# Side-chain replacements in a nanobody against an SCP2 domain-containing protein

The target was an SCP2 domain-containing protein from Eubacteriales.

Target sequence: MGPMEKMIQDVMDKKLKEDFPQIQLPAVMKARVTKATALAEEYEDDELKIEDKDAGRTFEAKLTGKWFEYNLKILTKDGDVDTRFPEVPGVRSKIQIQAGGTAAVALLYGELMPHIIGEVG

Starting nanobody, numbered sequentially along the chain: QGQLVESGGGLVQPGGSLRLSCADAGSTFPIIHMGWYRQAPGKERELVARIFGEITWGYADFVKGRFTISRDNAKSTLYLQMNSLKPEDTAMYYCAKLVDGGSGRPKLYWGQGTRVTVSA

The two are predicted to dock like this:
Amino acid sequence: MGPMEKMIQDVMDKKLKEDFPQIQLPAVMKARVTKATALAEEYEDDELKIEDKDAGRTFEAKLTGKWFEYNLKILTKDGDVDTRFPEVPGVRSKIQIQAGGTAAVALLYGELMPHIIGEVG
Amino acid sequence: QGQLVESGGGLVQPGGSLRLSCADAGSTFPIIHMGWYRQAPGKERELVARIFGEITWGYADFVKGRFTISRDNAKSTLYLQMNSLKPEDTAMYYCAKLVDGGSGRPKLYWGQGTRVTVSA
């Protein structure tokens, strides 16, 4: 990158921060799951209703599942690890993602801990 | 793990400027995220500005381009340059950091705060 090109980029970056400060909140990024751990801790959702259309009945059911904990490395748009970001350890989620998988991660307003919103792919 | 110490607060007239500093004394763990929060009397603590990694930053809507967050890694110090201050900016300002606390457990640390008063 030449000096003039860098100067233009620096001016544009400053103006974007000043004029549109909320543009990067929330932000969504891709991350590689480098470690995945199923926790012993379980959750329970009690308010499911299941319709048996053949019998004309509705049943109440409980959804149970596990919490997971992930280590994440933020990716560039090309899918490489972006070394401008540290690895983020210990991100908890109800979403199951295999180690080596790709997560979509949000930086929610008001929170410093990144939040997994889904698996990509 | 280091202690966060804020400074630079004080009394300033509307339209004035202050530069807040947050010194991170001897952190031994990698920093994931840093930010400035504020809390006015009787209100919830709210995020003012944050830096994630080296390039992702953000500001609350009320900042409207008046504040700039920055970080000097050589000095282990986080800054908040506050310009065009208004009476509604009066609050305690806190520095926060999210670190890799070892064993895969992230940990959030807070400073004790520095007071900013904007009054005619």
């Amino acid at each position: 990158m030449g000096p003039m090109e860098k100067m233009i980029q620096d001016v544009m970056d400053k103006k974007l921060k000043e004029d549109f400060p909320q543009i990067q909140l929330p932000a969504v990024m891709k991350a590689r799951v480098t470690k995945a751990t199923a926790l012993a801790e379980e959750y329970e959702d009690d308010e499911l209703k299941i319709e048996d259309k053949d019998a004309g009945r509705t049943f109440e059911a409980k959804l149970t599942g596990k919490w997971f904990e992930y280590n994440l490395k933020i990716l560039t748009k090309d899918g490489d690890v972006d070394t401008r970001f540290p690895e983020v350890p210990g991100v908890r989620s109800k979403i199951q993602i295999q180690a080596g998988g790709t997560a979509a991660v949000a930086l929610l307003y008001g929170e410093l801990m990144p939040h997994i919103i889904g698996e990509v792919g | 793990q280091g202690q966060l110490v804020e400074s630079g607060g004080g009394l300033v007239q509307p339209g004035g400027s202050l530069r807040l500093s947050c010194a991170d004394a001897g952190s031994t763990f990698p920093i994931i995220h840093m930010g400035w929060y504020r809390q006015a009397p009787g209100k919830e603590r709210e995020l003012v500005a944050r830096i994630f990694g080296e390039i992702t930053w953000g500001y609350a809507d009320f900042v409207k381009g008046r504040f700039t967050i920055s970080r000097d890694n050589a000095k282990s110090t986080l800054y908040l340059q506050m310009n065009s201050l208004k009476p509604e900016d009066t609050a305690m300002y806190y520095c926060a950091k999210l670190v890799d606390g070892g064993s895969g457990r992230p940990k959030l640390y807070w400073g004790q705060g520095t007071r900013v008063t904007v009054s005619a």

All structures and binding outcomes here were predicted by a model assessing the interface, and none was measured.

## Step 1: L98G

Replacing the binder's L98, in CDR3, with glycine was predicted to diminish binding greatly. In the starting design, which served as the initial reference, the leucine lay against L112 and M113 in a target loop. With glycine there, the model could not place the nanobody with confidence. Removing the side chain probably left these two hydrophobic residues without an important partner, and L98 was retained.

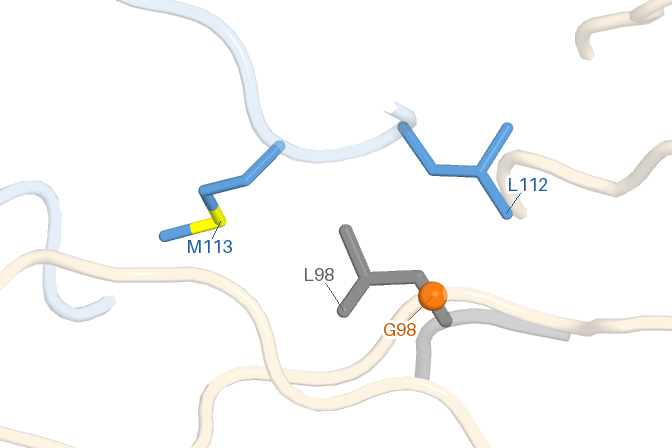
L98G is shown beside target L112 and M113, with the old side chain in gray, the new residue in orange and the target's residues in blue. These views use one predicted model apiece and draw its polar contacts as dashes; a bond that most other predictions lack is treated as absent in the text.

## Step 2: F52K

The CDR2 replacement F52K underperformed the reference in silico by a wide margin. The phenylalanine ring had sat among target M29, I74, F85, V88, L107 and P114, a wholly nonpolar group, whereas the lysine variant had no reliable docking position. The likely cause was the loss of ring packing, combined with the cost of bringing a charge into a hydrophobic pocket. The reference was unchanged.

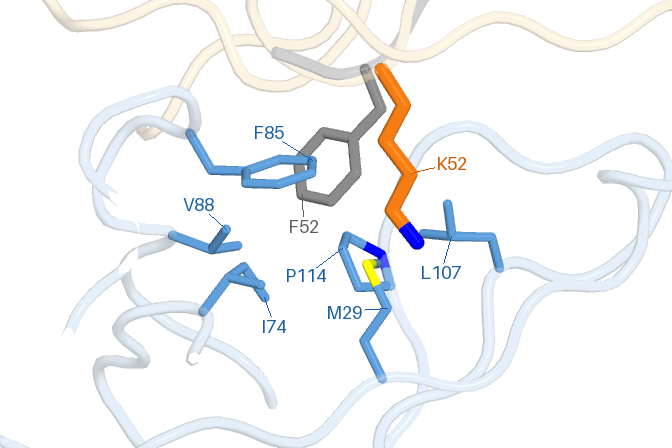
F52K is shown among target M29, I74, F85, V88, L107 and P114.

## Step 3: F52R

With F52R at the same CDR2 position, the nanobody was predicted to bind far more weakly than the reference. No dependable complex emerged. Arginine has a flat end group that can stack somewhat like a ring, but it is charged and needs water or hydrogen-bond partners. Taken with the lysine result, this suggested that the pocket required nonpolar character as well as bulk, and F52 stayed.

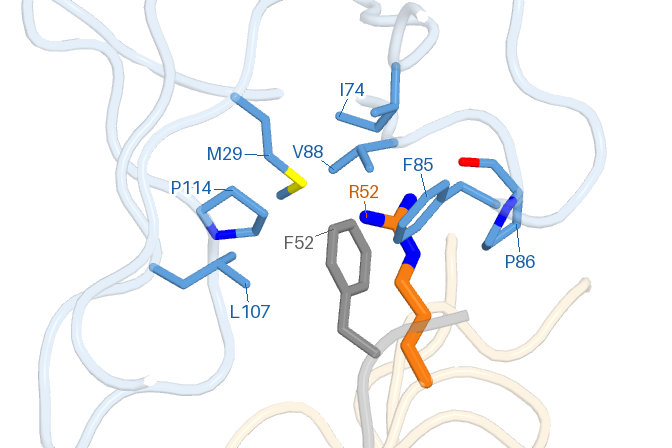
F52R is shown with target M29, I74, F85, P86, V88, L107 and P114.

## Step 4: I55G

I55G, further along CDR2, was far inferior by the score. The isoleucine had rested against target R84 and F85, and without it the binder's placement became uncertain. Glycine offers no side chain to cover that surface and also makes a loop more flexible, so either effect could have contributed. The replacement was dropped.

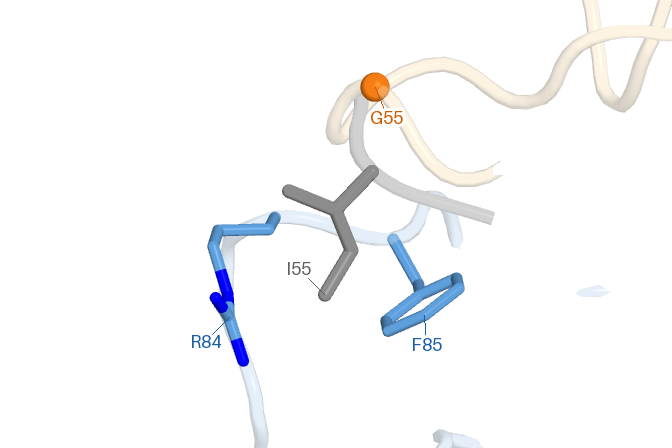
I55G is shown next to target R84 and F85.

## Step 5: G104A

The CDR3 replacement G104A left predicted binding essentially unchanged. The glycine had only grazed target E69, P89 and G90, and the alanine made no consistent contact. Two neighbors in the binder picked up contacts, R105 with target R92 and P106 with target P89, but these brought no net advantage. The loop seemed able to accommodate a methyl group, and the reference kept G104.

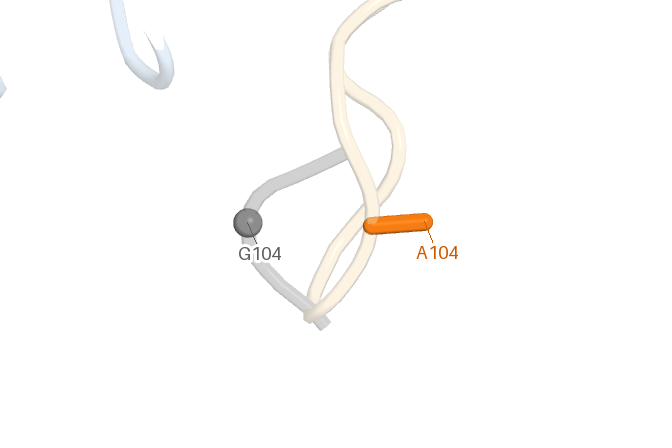
G104A is shown in close-up, with no target residue near enough to be drawn.

## Step 6: D100N

D100N, also in CDR3, was predicted to diminish binding, though less severely than the replacements at 52, 55 and 98. The aspartate had leaned on target P89, while the asparagine variant could not be docked with confidence. The two side chains are nearly the same size, so that contact did not explain the result. The negative charge may have helped to shape CDR3, and D100 remained in place.

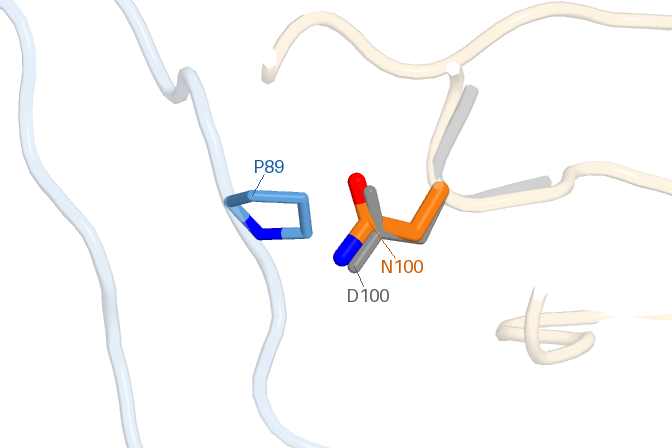
D100N is shown alongside target P89.

## Step 7: G35S

The variant carrying G35S, at the end of CDR1, heavily underperformed in silico. The glycine had made only marginal contact with target L112, yet serine left the model without a trustworthy binding arrangement. Binder H33, Y37 and L98 all gathered around that same leucine, so a plausible reading was that even a small polar side chain crowded the site. G35 was kept.

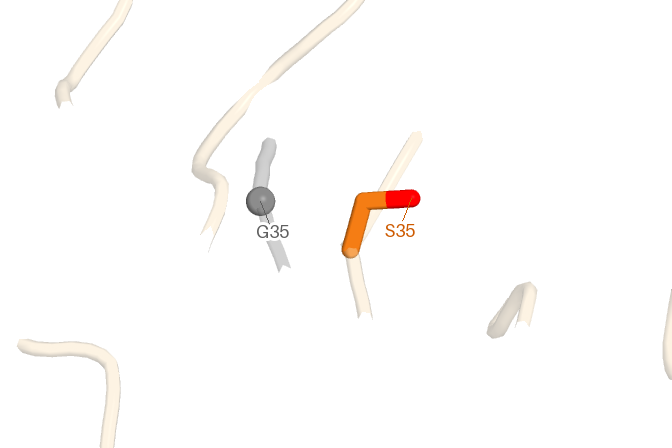
G35S is shown in close-up, without any target residue in drawing range.

## Step 8: I32F

With I32F in CDR1, the nanobody was predicted to bind much more weakly. The isoleucine had fitted against target P86, V88 and P89, but no convincing placement was found for the phenylalanine variant. Both residues are hydrophobic, which pointed to shape as the problem: a large, rigid ring probably did not fit where a compact branched chain had. The starting design remained the reference.

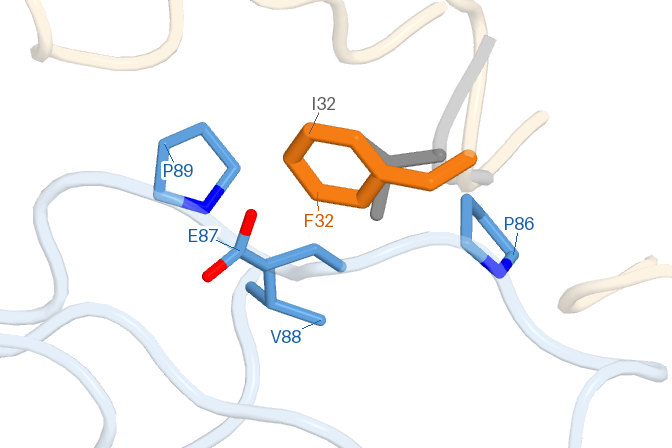
I32F is shown with target P86, E87, V88 and P89.

## Step 9: H33S

H33S, at the next CDR1 position, was predicted to boost binding. Serine preserved both of the histidine's interactions, a hydrogen bond to the backbone of target L112 and packing against that residue. The gains appeared elsewhere in the binder, where R50 formed hydrogen bonds to the backbone of target L108 and E111, and W57 came against target L25.

The smaller side chain may have let the target loop settle closer to R50, whose hydrogen-bond donors suit exposed backbone carbonyls. The H33S variant became the reference.

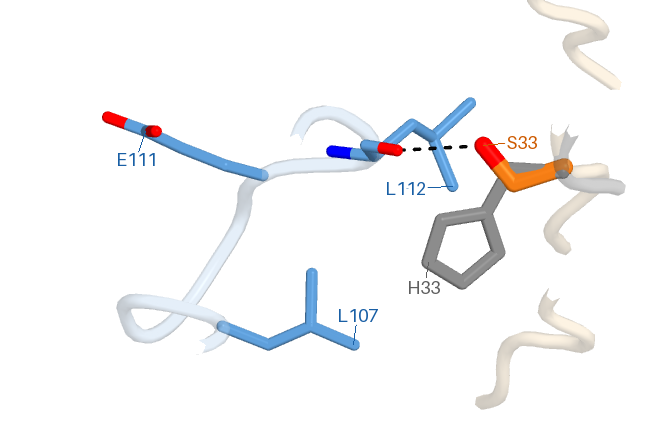
H33S is shown with target L107, E111 and L112.

## Step 10: T56P

T56P in CDR2 performed on a par with the new reference in silico. The threonine had brushed target Q24 and L25, and the proline kept only a faint contact with L25. This position appeared to contribute little to the interface and to tolerate proline's restricted backbone. The replacement was not carried forward.

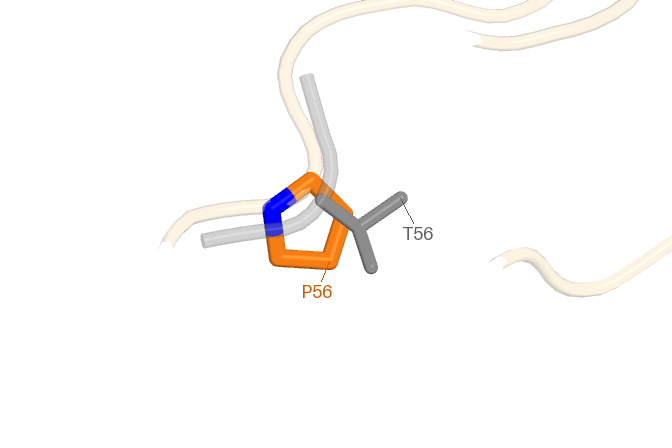
T56P is shown in close-up, with no target residue close enough to appear.

## Step 11: W57M

The CDR2 replacement W57M outperformed the reference in silico. Tryptophan in the reference and methionine in the variant both lay against target L25, M29 and L107, so the identity of the partners did not explain the gain. A slimmer, flexible side chain may have followed this hydrophobic surface more easily than the rigid indole, particularly as binder F52 also touched M29 and L107. W57M joined H33S in the reference.

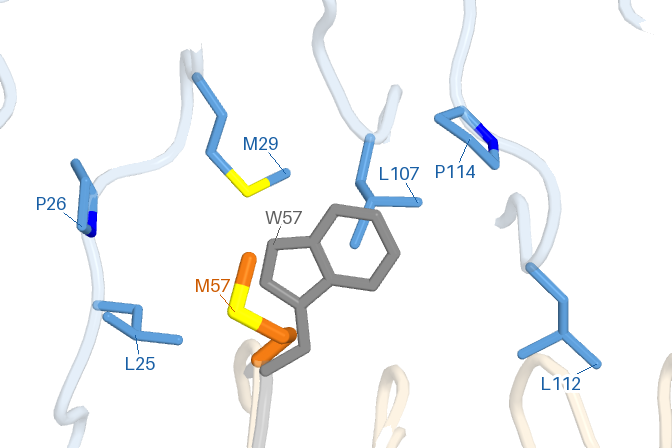
W57M is shown among target L25, P26, M29, L107, L112 and P114.

## Step 12: P30I

With P30I in CDR1, the nanobody was predicted to bind more tightly. The proline had made no lasting contact with the target, whereas isoleucine reached target P86. Three packing contacts were lost at the same time: binder I32 with target P89, binder R105 with target E69, and binder P106 with target G90.

The new nonpolar contact apparently outweighed those losses, although freeing the CDR1 backbone from proline could also have helped. P30I was carried forward with H33S and W57M.

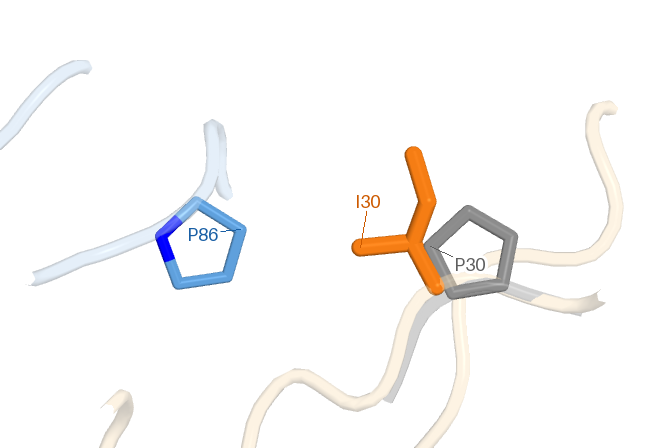
P30I is shown beside target P86.

## Step 13: G104V

G104V in CDR3 was neither superior nor inferior by the score. In the reference at this stage, the backbone of G104 formed a hydrogen bond with the backbone of target G90, and valine preserved it. Such a bond does not involve the side chain. As with alanine earlier, the added nonpolar bulk seemed to offer nothing, and glycine was retained.

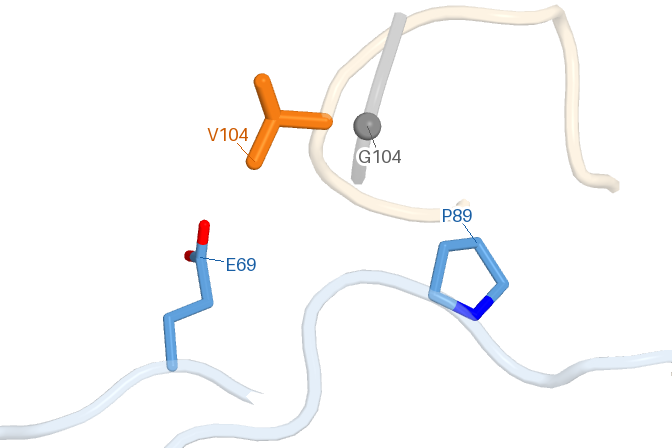
G104V is shown near target E69 and P89.

## Step 14: L108H

Replacing the binder's own L108, in CDR3, with histidine made no appreciable difference to predicted binding. Both side chains only skimmed target L112. The indifference to a more polar residue suggested that this position lay at the rim of the interface, unlike L98, which pressed on the same target leucine. The reference stayed as it was.

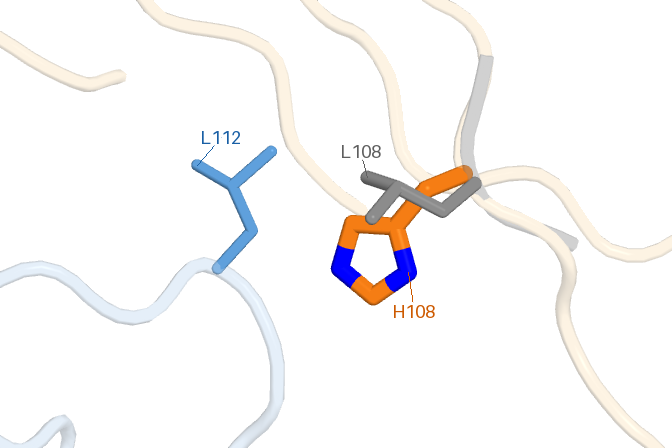
The binder's L108H is shown with target L112.

## Step 15: K97M

The variant with K97M, at the base of CDR3, was predicted to bind about as tightly as the reference. Lysine and methionine each made only glancing contact with target L112. Exchanging a charged chain for a neutral one of similar length probably mattered little because neither engaged the target closely. K97 was kept.

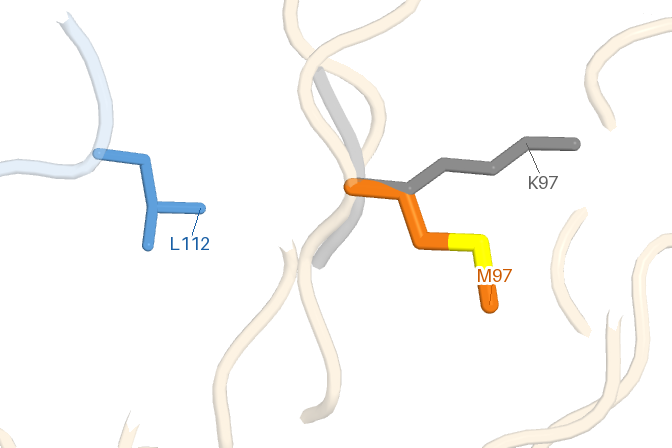
K97M is shown next to target L112.

## The design with P30I, H33S and W57M

The best design overall was the reference established in step 12. It far outperformed the starting nanobody in silico, although the model was only moderately confident of its interface.

Final sequence: QGQLVESGGGLVQPGGSLRLSCADAGSTFIIISMGWYRQAPGKERELVARIFGEITMGYADFVKGRFTISRDNAKSTLYLQMNSLKPEDTAMYYCAKLVDGGSGRPKLYWGQGTRVTVSA

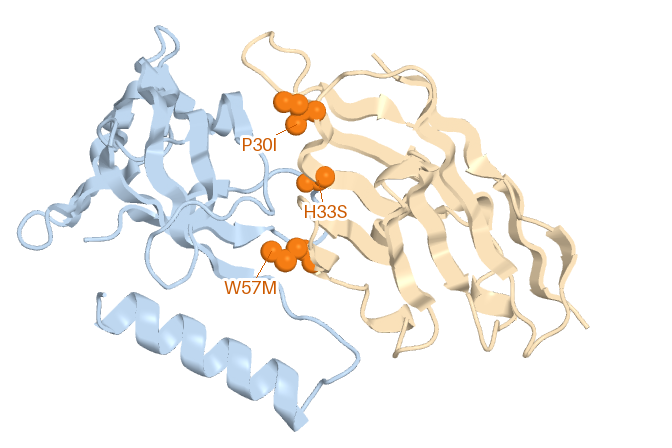
The whole final complex is shown with the target in pale blue, the binder in pale orange and the side chains from P30I, H33S and W57M as orange spheres.

## What the predictions favored against this target

The predictions favored well-fitted nonpolar side chains on the target's hydrophobic surfaces. In CDR2, this meant an aromatic F52 in the pocket formed by target M29, I74, F85, V88 and L107, a flexible M57 beside it, and I55 against target R84 and F85. In CDR1, the branched chains of I30 and I32 covered target P86 and V88. In CDR3, L98 covered target L112 and M113, and aspartate was preferred to asparagine at position 100.

The target segment from L107 to L112 was also held through its backbone, by hydrogen bonds from binder S33, Y37 and R50. Small residues were favored nearby, with serine at 33 and glycine at 35. Binder R105 added a salt bridge to target E69, although it also lay near the like charge of target R92, and no step tested it directly.

The replacements tried at binder positions 56, 97, 104 and 108 offered no predicted benefit. The changes to avoid, according to the model, were a positive charge at 52, glycine at 55 or 98, a bulky ring at 32, loss of the charge at 100, and even a side chain as small as serine at 35.